# Side-chain preferences of a minibinder against acireductone dioxygenase

Target, acireductone dioxygenase: MSHLTVYRDDDPDDIVLRTDDAAVIADALRGIGARFERWDSPVVPPLDATPDAVLNTYRPYLDELMGETGAGSADVVRINAATPNLTALRDKFLSEHTHSEDEVRFFVHGSGNFVLHVDGRVYDVCCTAGDLISVPRGTPHWFDAGLSPDVVALRVFTDTTGWIADYTGDDIARRFPVS

Starting design, a minibinder of 94 residues: MKKNKRDFDDFKDFYEAVFFLAVAAAFGSFSKEDFEDFVEKYKDELEKISDEELIKEVKEKQGDEYKELEKAHGKAALKALKELIKELKKILKR

Modelled complex:
């Protein structure tokens, strides 16, 4: 089940909020400019569905989401044991960075943590299937796919410049829990 | 087991490094500096090979790993590889 843990950024033992209530998660994230929604019992394509089949399953939703965000494209991303050079990739995900575009993800399968560093706090958002998250451009964050990654998500974006990360150089992600 | 301080320093060869960079770039996990460091490291290899030949070699040498990426991501896999190679070649020419 998706949940939020908020820490002070100078003390990973100092938890100021912990909740699995979708409305509380959405309100907390809205307060820092991010978006979160939890869908109840979403339609889930088979794990072996082709990327096109996954996209078609969610087509009306993707069209609406792209309209709301201004994005012109959508695709499927998968991170699992078959992902090439997974260890090195996880290390890059776990480095604090920003993007020049909003990062919008809808989770189809598994889980992953978007961890946002805003105004002296660390917002660790565990997303699961049926969850939508949007991280505003310029927001320092990292992504924790877990020690045994197994996640499928839809991505909406404007162009391929979304694949460029701007690393802050701060090692803060190493000081907070990893799933 | 090797510990890797930078993602590209310990790859088996140039083709594996290109493939990994394409995968990581598709996940938004690489900076412009990372691309520039890659080009600096593999300048000679990049200069010797055409885009079309590099795509072909990456597909062949990565074999089953490339097929798994294509199965997982569809047309986006080839698109990401093509766009990466174009960006690397632009940096090379600077």
């Amino acid at each position: 089940m998706s949940h939020l843990t908020v820490y002070r950024d100078d003390d990973p033992d100092d938890i100021v909020l912990r909740t699995d209530d979708a409305a509380v998660i959405a309100d907390a994230l809205r307060g820092i400019g991010a978006r979160f929604e939890r869908w109840d019992s979403p339609v889930v394509p088979p794990l072996d569905a082709t990327p096109d089949a996954v996209l078609n399953t969610y087509r009306p939703y993707l069209d609406e989401l792209m309209g709301e965000t201004g994005a012109g494209s959508a695709d499927v991303v998968r991170i699992n044991a078959a992902t090439p050079n997974l260890t090195a990739l996880r290390d890059k995900f776990l480095s604090e960075h920003t993007h020049s575009e909003d990062e919008v993800r809808f989770f189809v399968h598994g889980s992953g943590n978007f961890v946002l560093h805003v105004d002296g706090r660390v917002y660790d958002v565990c997303c699961t299937a049926g969850d939508l998250i949007s991280v505003p451009r310029g927001t320092p964050h990292w992504f924790d796919a877990g020690l045994s990654p197994d996640v499928v998500a839809l991505r909406v974006f404007t162009d391929t410049t979304g694949w460029i990360a701007d690393y802050t150089g701060d090692d803060i992600a190493r000081r907070f829990p990893v799933s | 087991m090797k510990k890797n301080k930078r993602d590209f320093d310990d790859f088996k060869d140039f083709y594996e490094a290109v493939f990994f960079l394409a995968v990581a770039a598709a996940f938004g996990s690489f900076s412009k500096e990372d691309f520039e460091d890659f080009v600096e490291k593999y300048k000679d290899e990049l200069e010797k090979i055409s885009d079309e030949e590099l795509i072909k070699e990456v597909k062949e040498k990565q074999g089953d790993e490339y097929k798994e990426l294509e199965k997982a991501h569809g047309k986006a896999a080839l698109k990401a590889l093509k766009e990466l190679i174009k960006e690397l070649k632009k940096i090379l020419k600077r």

The site combines strands, helices and loops of the target. Val76 to Ile79, Arg155 and Phe157 lie in strands, while a loop bearing Pro84 leads into a helix with Leu89, Lys92 and Phe93. Another helical stretch presents Thr160 and Trp163, followed by a loop running from Ile164 to Tyr167.

In the starting binder, Phe27 of helix 1 lies against target Val77, Arg78, Ile79, Leu89 and Phe93. The binder loop from Ser29 to Ser31 meets the target's Tyr167 loop, and binder Asp34 forms a salt bridge with target Lys92. All structures and outcomes here are computed, and none has been confirmed by experiment. Each variant carries one edit and is compared with the baseline, the best design up to that point.

## The first helix and its adjoining loop

The first variant changes binder Ser31 to Thr, at a loop position where serine rests against target Tyr167. It comes out behind in the prediction, and Ser31 stays. The variant cannot be placed on the target with confidence, so its contacts offer no explanation. Threonine keeps the hydroxyl but adds a methyl group near the backbone, which this loop may accommodate poorly.

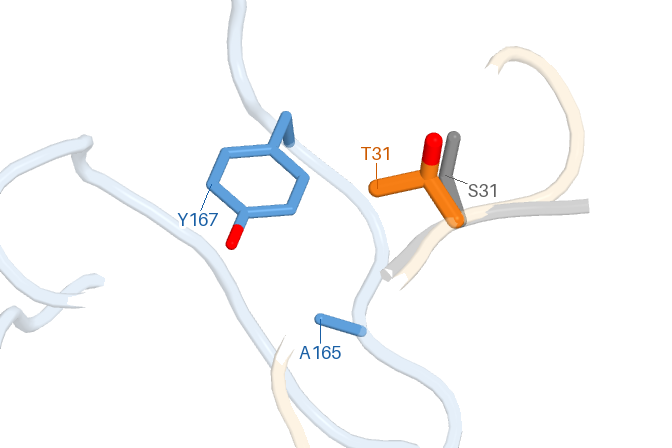
Binder Ser31 to Thr near target Ala165 and Tyr167, with the old side chain in gray, the new one in orange and target residues in blue. Only one of the repeated predictions is pictured each time, with dashes for its possible hydrogen bonds; some don't hold up in repeat predictions, and the text doesn't count them.

In helix 1, the edit of binder Ala26 to Leu replaces a residue whose backbone hydrogen-bonds to target Arg155. The prediction puts this variant far ahead, and it becomes the baseline. Leu26 keeps the same bond, and the changes appear elsewhere. Binder Phe20 and Glu65 gain contact with target Pro84, and binder Phe27 reaches target Thr83, while Phe20 leaves target Ala88 and binder Ala72 releases target Arg78. The larger side chain may adjust how the helix sits, although its own contacts do not explain so large a gain.

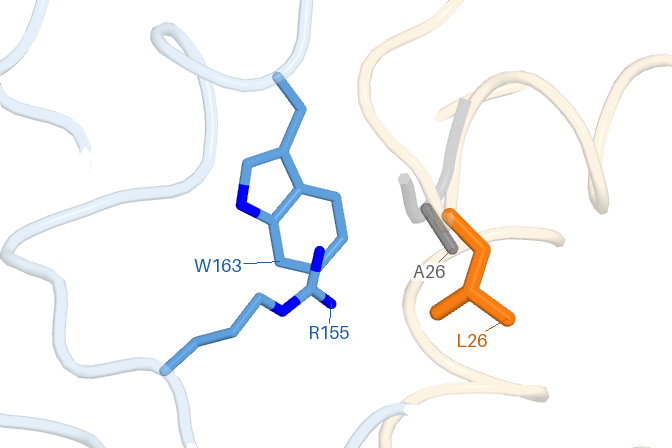
Binder Ala26 to Leu, shown with target Arg155 and Trp163.

With Leu26 in place, binder Ala24 to Leu enlarges a side chain that only grazes target Leu89. The result is level with the baseline, so alanine is retained. Leucine lies against target Leu89 and Lys92, while binder Phe20 shifts from target Pro84 to Ala88. There appears to be room for the added bulk, but the shift may offset what it contributes.

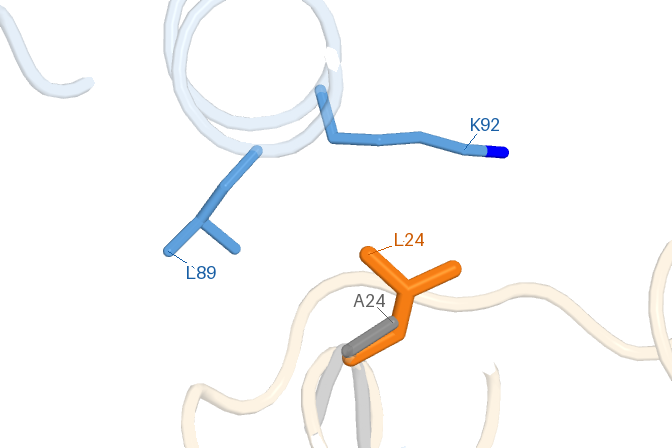
Binder Ala24 to Leu beside target Leu89 and Lys92.

Earlier in the same helix, binder Asp7 to Glu lengthens an acidic residue in marginal contact with target Ala88. The prediction is essentially unchanged, and Asp7 remains. Glutamate reaches target Lys92 and forms a salt bridge with it. Such a pair may bring little net benefit if both charges are already well solvated by water.

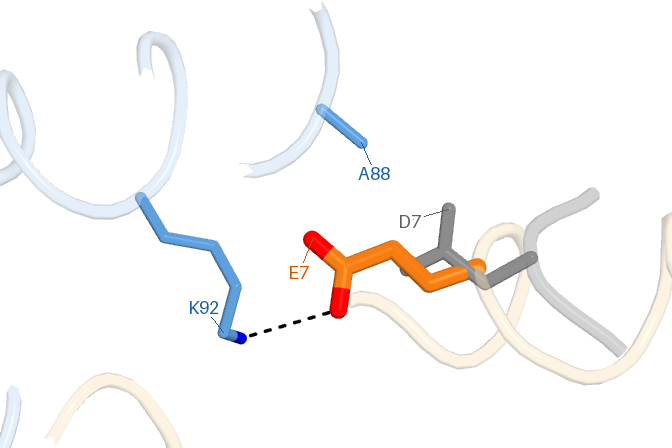
Binder Asp7 to Glu, with target Ala88 and Lys92.

## Helices 4 and 5 and the turn between them

Binder Glu83 to Asp shortens a helix 5 residue that has no consistent contact with the target in the current baseline. Neither design comes out ahead, and the edit is set aside. Aspartate does touch target Trp163, but a short, charged side chain probably has little nonpolar surface to offer an indole ring.

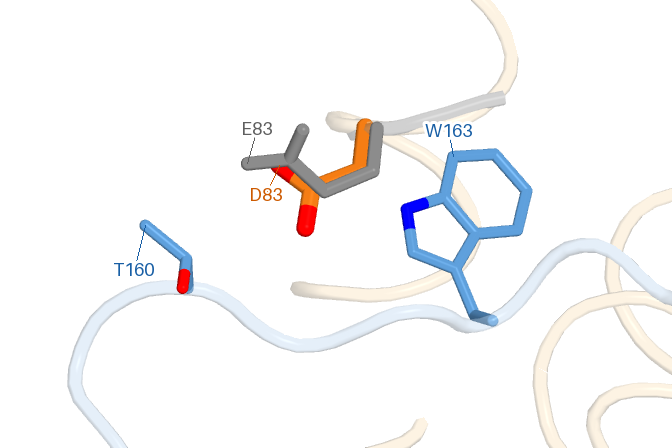
Binder Glu83 to Asp near target Thr160 and Trp163.

In the turn between these helices, binder Gly74 to Pro alters a residue that just brushes target Pro51. This variant falls far behind in the prediction, and glycine is kept. Proline makes fuller contact with target Pro51, but binder Phe27, Glu65 and Ala76 lose their contacts with target Arg78, Pro84 and Asp75, respectively. Glycine can adopt backbone angles that the proline ring forbids, so these scattered losses suggest that a reshaped turn disturbs the surrounding helices.

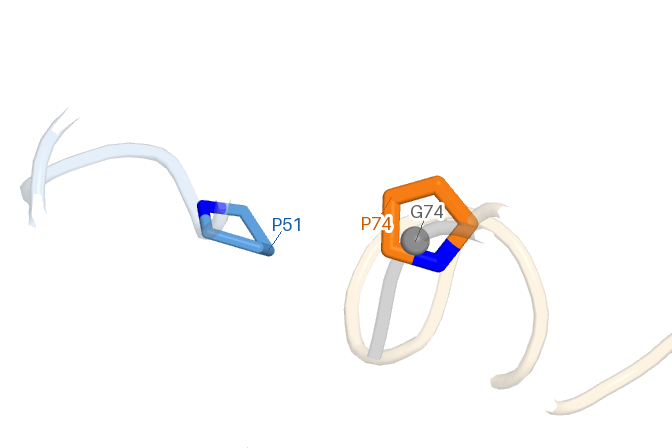
Binder Gly74 to Pro next to target Pro51.

On helix 4, binder Glu65 to Ile removes the charge from a residue lying against target Pro84. The two designs are about even, leaving Glu65 in the baseline. Isoleucine touches the same proline. The methylene groups of glutamate may already supply as much nonpolar surface as this contact can use.

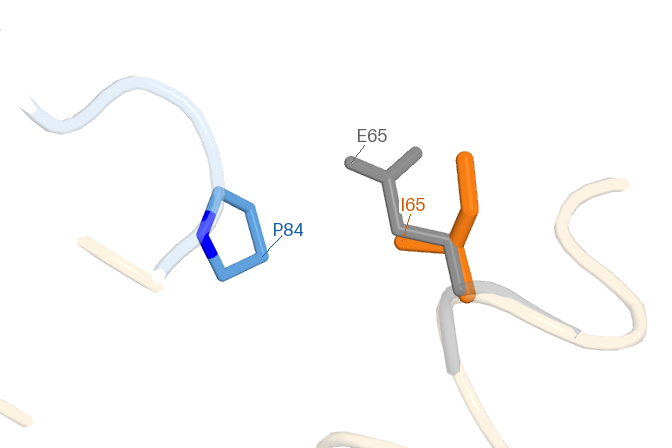
Binder Glu65 to Ile, shown with target Pro84.

## Around the target's aromatic side chains

Binder Ser29 to Ile places a branched hydrocarbon in the loop after helix 1, where serine touches target Lys92 and Phe93. The prediction shows no clear difference, and serine stays. Isoleucine keeps both contacts, adds target Leu89 and makes a backbone hydrogen bond to target Tyr167. Binder Leu26 and Glu83 also engage target Trp163 and Thr160, respectively. However, binder Phe27 leaves target Val77, and binder Glu65 and Leu69 leave target Pro84, so gains in one region plausibly cancel losses in another.

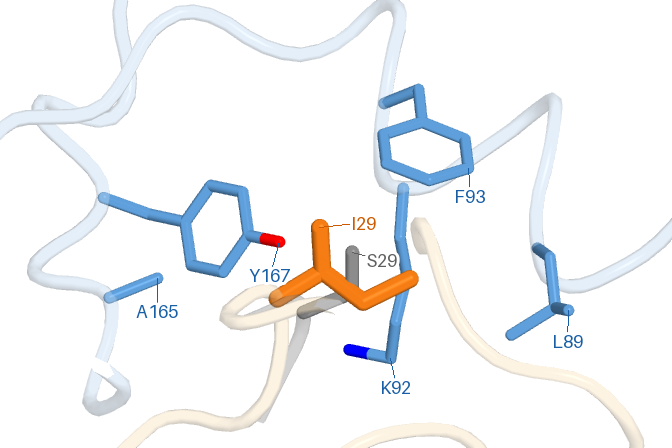
Binder Ser29 to Ile among target Leu89, Lys92, Phe93, Ala165 and Tyr167.

Back in helix 1, binder Ala25 to Phe substitutes a ring for a side chain that scarcely reaches target Trp163. The variant comes out ahead in the prediction, and Phe25 joins Leu26 in the baseline. The ring lies against target Thr160 and Trp163. Around it, binder Leu26 gains contact with target Trp163, binder Lys79 with target Phe157, and binder Glu83 with target Thr160. Phenylalanine probably fills space that alanine leaves open, forming a nonpolar cluster around the tryptophan.

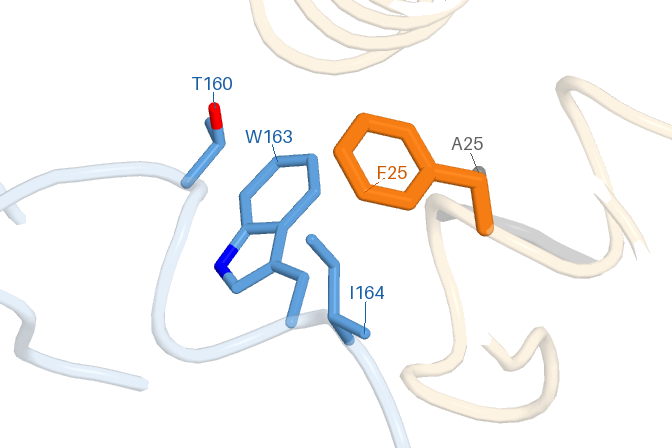
Binder Ala25 to Phe, with target Thr160, Trp163 and Ile164.

Binder Ala80 to Phe makes the same substitution in helix 5, at another alanine in faint contact with target Trp163. Here the prediction places the variant behind, and Ala80 is retained. The new ring touches target Thr160 and Trp163, but binder Phe25 and Leu26 both lose contact with that tryptophan. The likely cause is competition for a surface that helix 1 already covers.

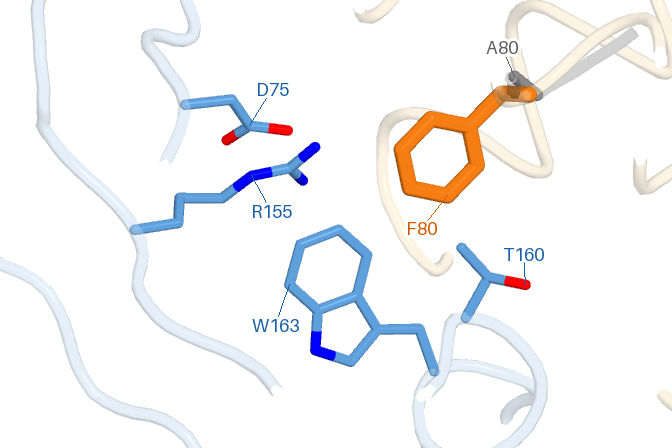
Binder Ala80 to Phe amid target Asp75, Arg155, Thr160 and Trp163.

The edit of binder Phe25 to Pro exchanges the residue resting on target Thr160 and Trp163. It comes out far behind in the prediction, so Phe25 remains. No reliable bound arrangement emerges, and the reason must be inferred from chemistry. Proline removes the aromatic surface and also lacks the amide hydrogen used in helical hydrogen bonding. This variant cannot separate the two effects.

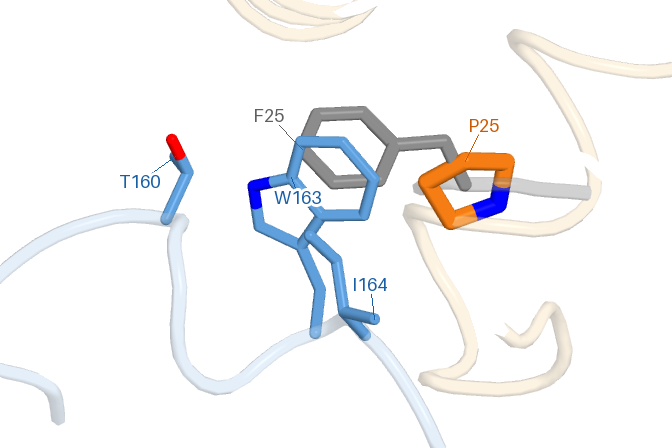
Binder Phe25 to Pro near target Thr160, Trp163 and Ile164.

## The binder loop and the target's Lys92 helix

Binder Ser31 to Met puts a long, flexible side chain where serine meets target Tyr167. The baseline stays ahead in the prediction and keeps its serine. Methionine preserves the tyrosine contact, binder Phe25 reaches target Ile164, and binder Lys32 pairs its backbone with that of target Ala165. Binder Glu33, however, comes close to target Asp166, and repulsion between these acids may outweigh the additions. Together with the threonine variant, this suggests that the loop sits better with a small residue at position 31.

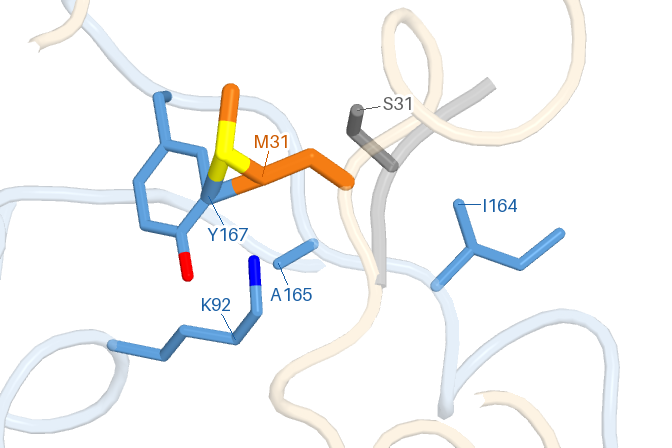
Binder Ser31 to Met, shown with target Lys92, Ile164, Ala165 and Tyr167.

At the neighbouring position, binder Phe30 to Val changes a residue whose contact in this baseline is a backbone-to-backbone hydrogen bond with target Ala165. The variant moves ahead in the prediction, and Val30 is carried forward. The bond persists and no other contact changes, so the contacts leave the gain unexplained. One possibility is that valine, which favors extended backbone conformations, suits this strand-like pairing.

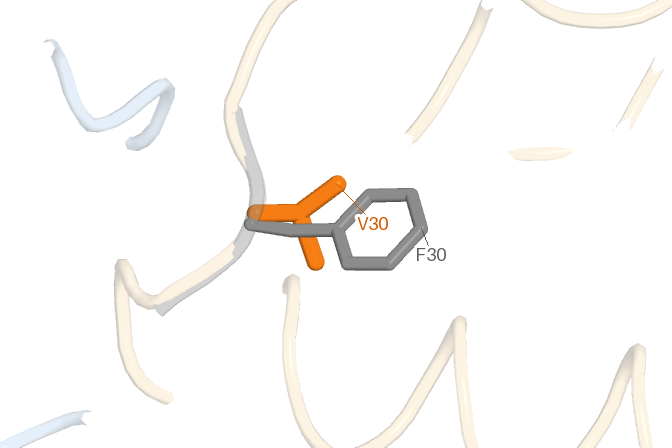
Binder Phe30 to Val, with no target residue near enough to be drawn.

On the Val30 baseline, binder Ser29 to Leu replaces a serine that touches target Lys92 and makes backbone hydrogen bonds to target Lys92 and Tyr167. The outcome is roughly a tie, and Ser29 is kept. Leucine retains the Tyr167 bond but trades the lysine for target Phe93. Binder Arg6 engages target Lys92 and Phe93, while binder Phe20 and Val23 leave target Pro84 and binder Phe27 leaves target Arg78. As with isoleucine, a larger nonpolar residue here seems to redistribute contacts without net benefit.

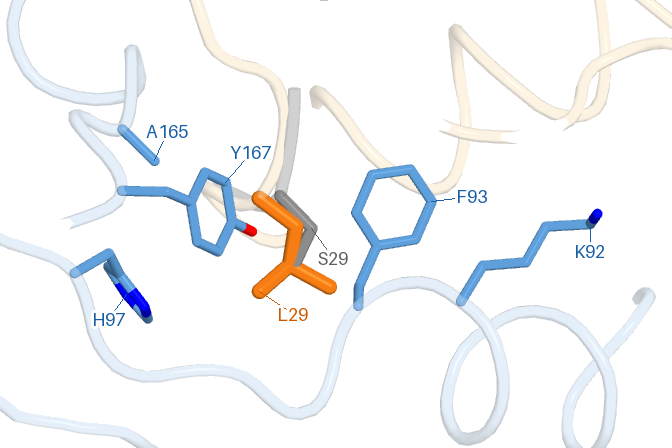
Binder Ser29 to Leu among target Lys92, Phe93, His97, Ala165 and Tyr167.

Binder Ala24 to Leu recurs with Phe25 and Val30 present, the alanine still only skimming target Leu89. Once more the prediction is level, and the edit is not adopted. Leucine now contacts target Ala88, Leu89 and Lys92, and binder Phe20 adds a backbone hydrogen bond to target Asn85. A neutral result in both backgrounds suggests that covering more of this target helix contributes little.

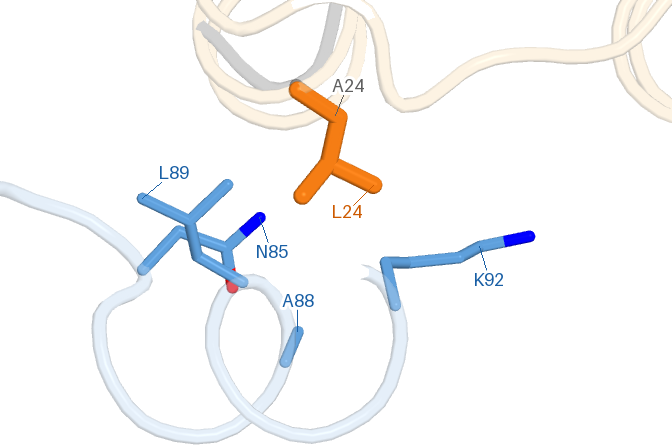
Binder Ala24 to Leu, with target Asn85, Ala88, Leu89 and Lys92.

## The interface as a whole

The best design of the series combines Ala26 to Leu, Ala25 to Phe and Phe30 to Val. It comes out far ahead of the starting design in the prediction, and its interface is modelled with confidence.

Final sequence: MKKNKRDFDDFKDFYEAVFFLAVAFLFGSVSKEDFEDFVEKYKDELEKISDEELIKEVKEKQGDEYKELEKAHGKAALKALKELIKELKKILKR

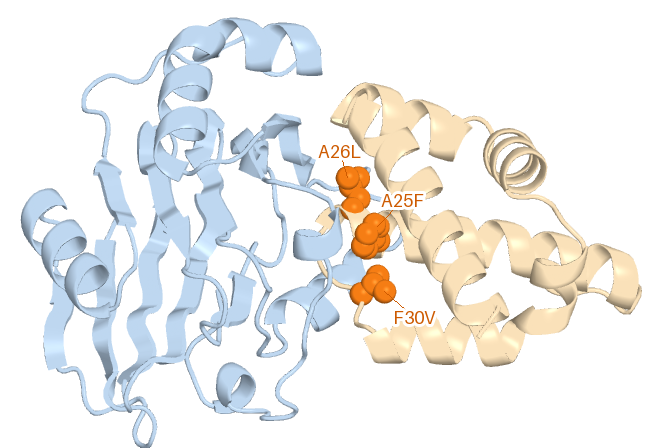
The whole final complex, with the target in pale blue, the binder in pale orange and the side chains that differ from the start as orange spheres.

The predictions favor a binder with large nonpolar side chains at the end of helix 1. Binder Phe25 covers target Thr160 and Trp163, and binder Leu26 touches the same tryptophan while its backbone bonds to target Arg155. Binder Phe27 spans the target's Val77 strand and Leu89 helix. Further support comes from binder Phe19, Phe20, Val23 and Leu69 around target Pro84, binder Ala72 and His73 along the target strand, and binder Asp34 at target Lys92. Like Phe27, these supporting residues are never varied, so their roles rest on modelled contacts alone.

In the binder's loops, the predictions prefer valine to phenylalanine at position 30, where the backbone pairs with target Ala165, and favor keeping serine at 31 and glycine at 74. The substitutions tried at binder positions 7, 24, 29, 65 and 83 make little difference, even where they add contacts. For predicted binding, the features to avoid are proline at binder position 25 or 74, a larger residue at 31, and a ring at 80 that appears to compete with helix 1 for target Trp163.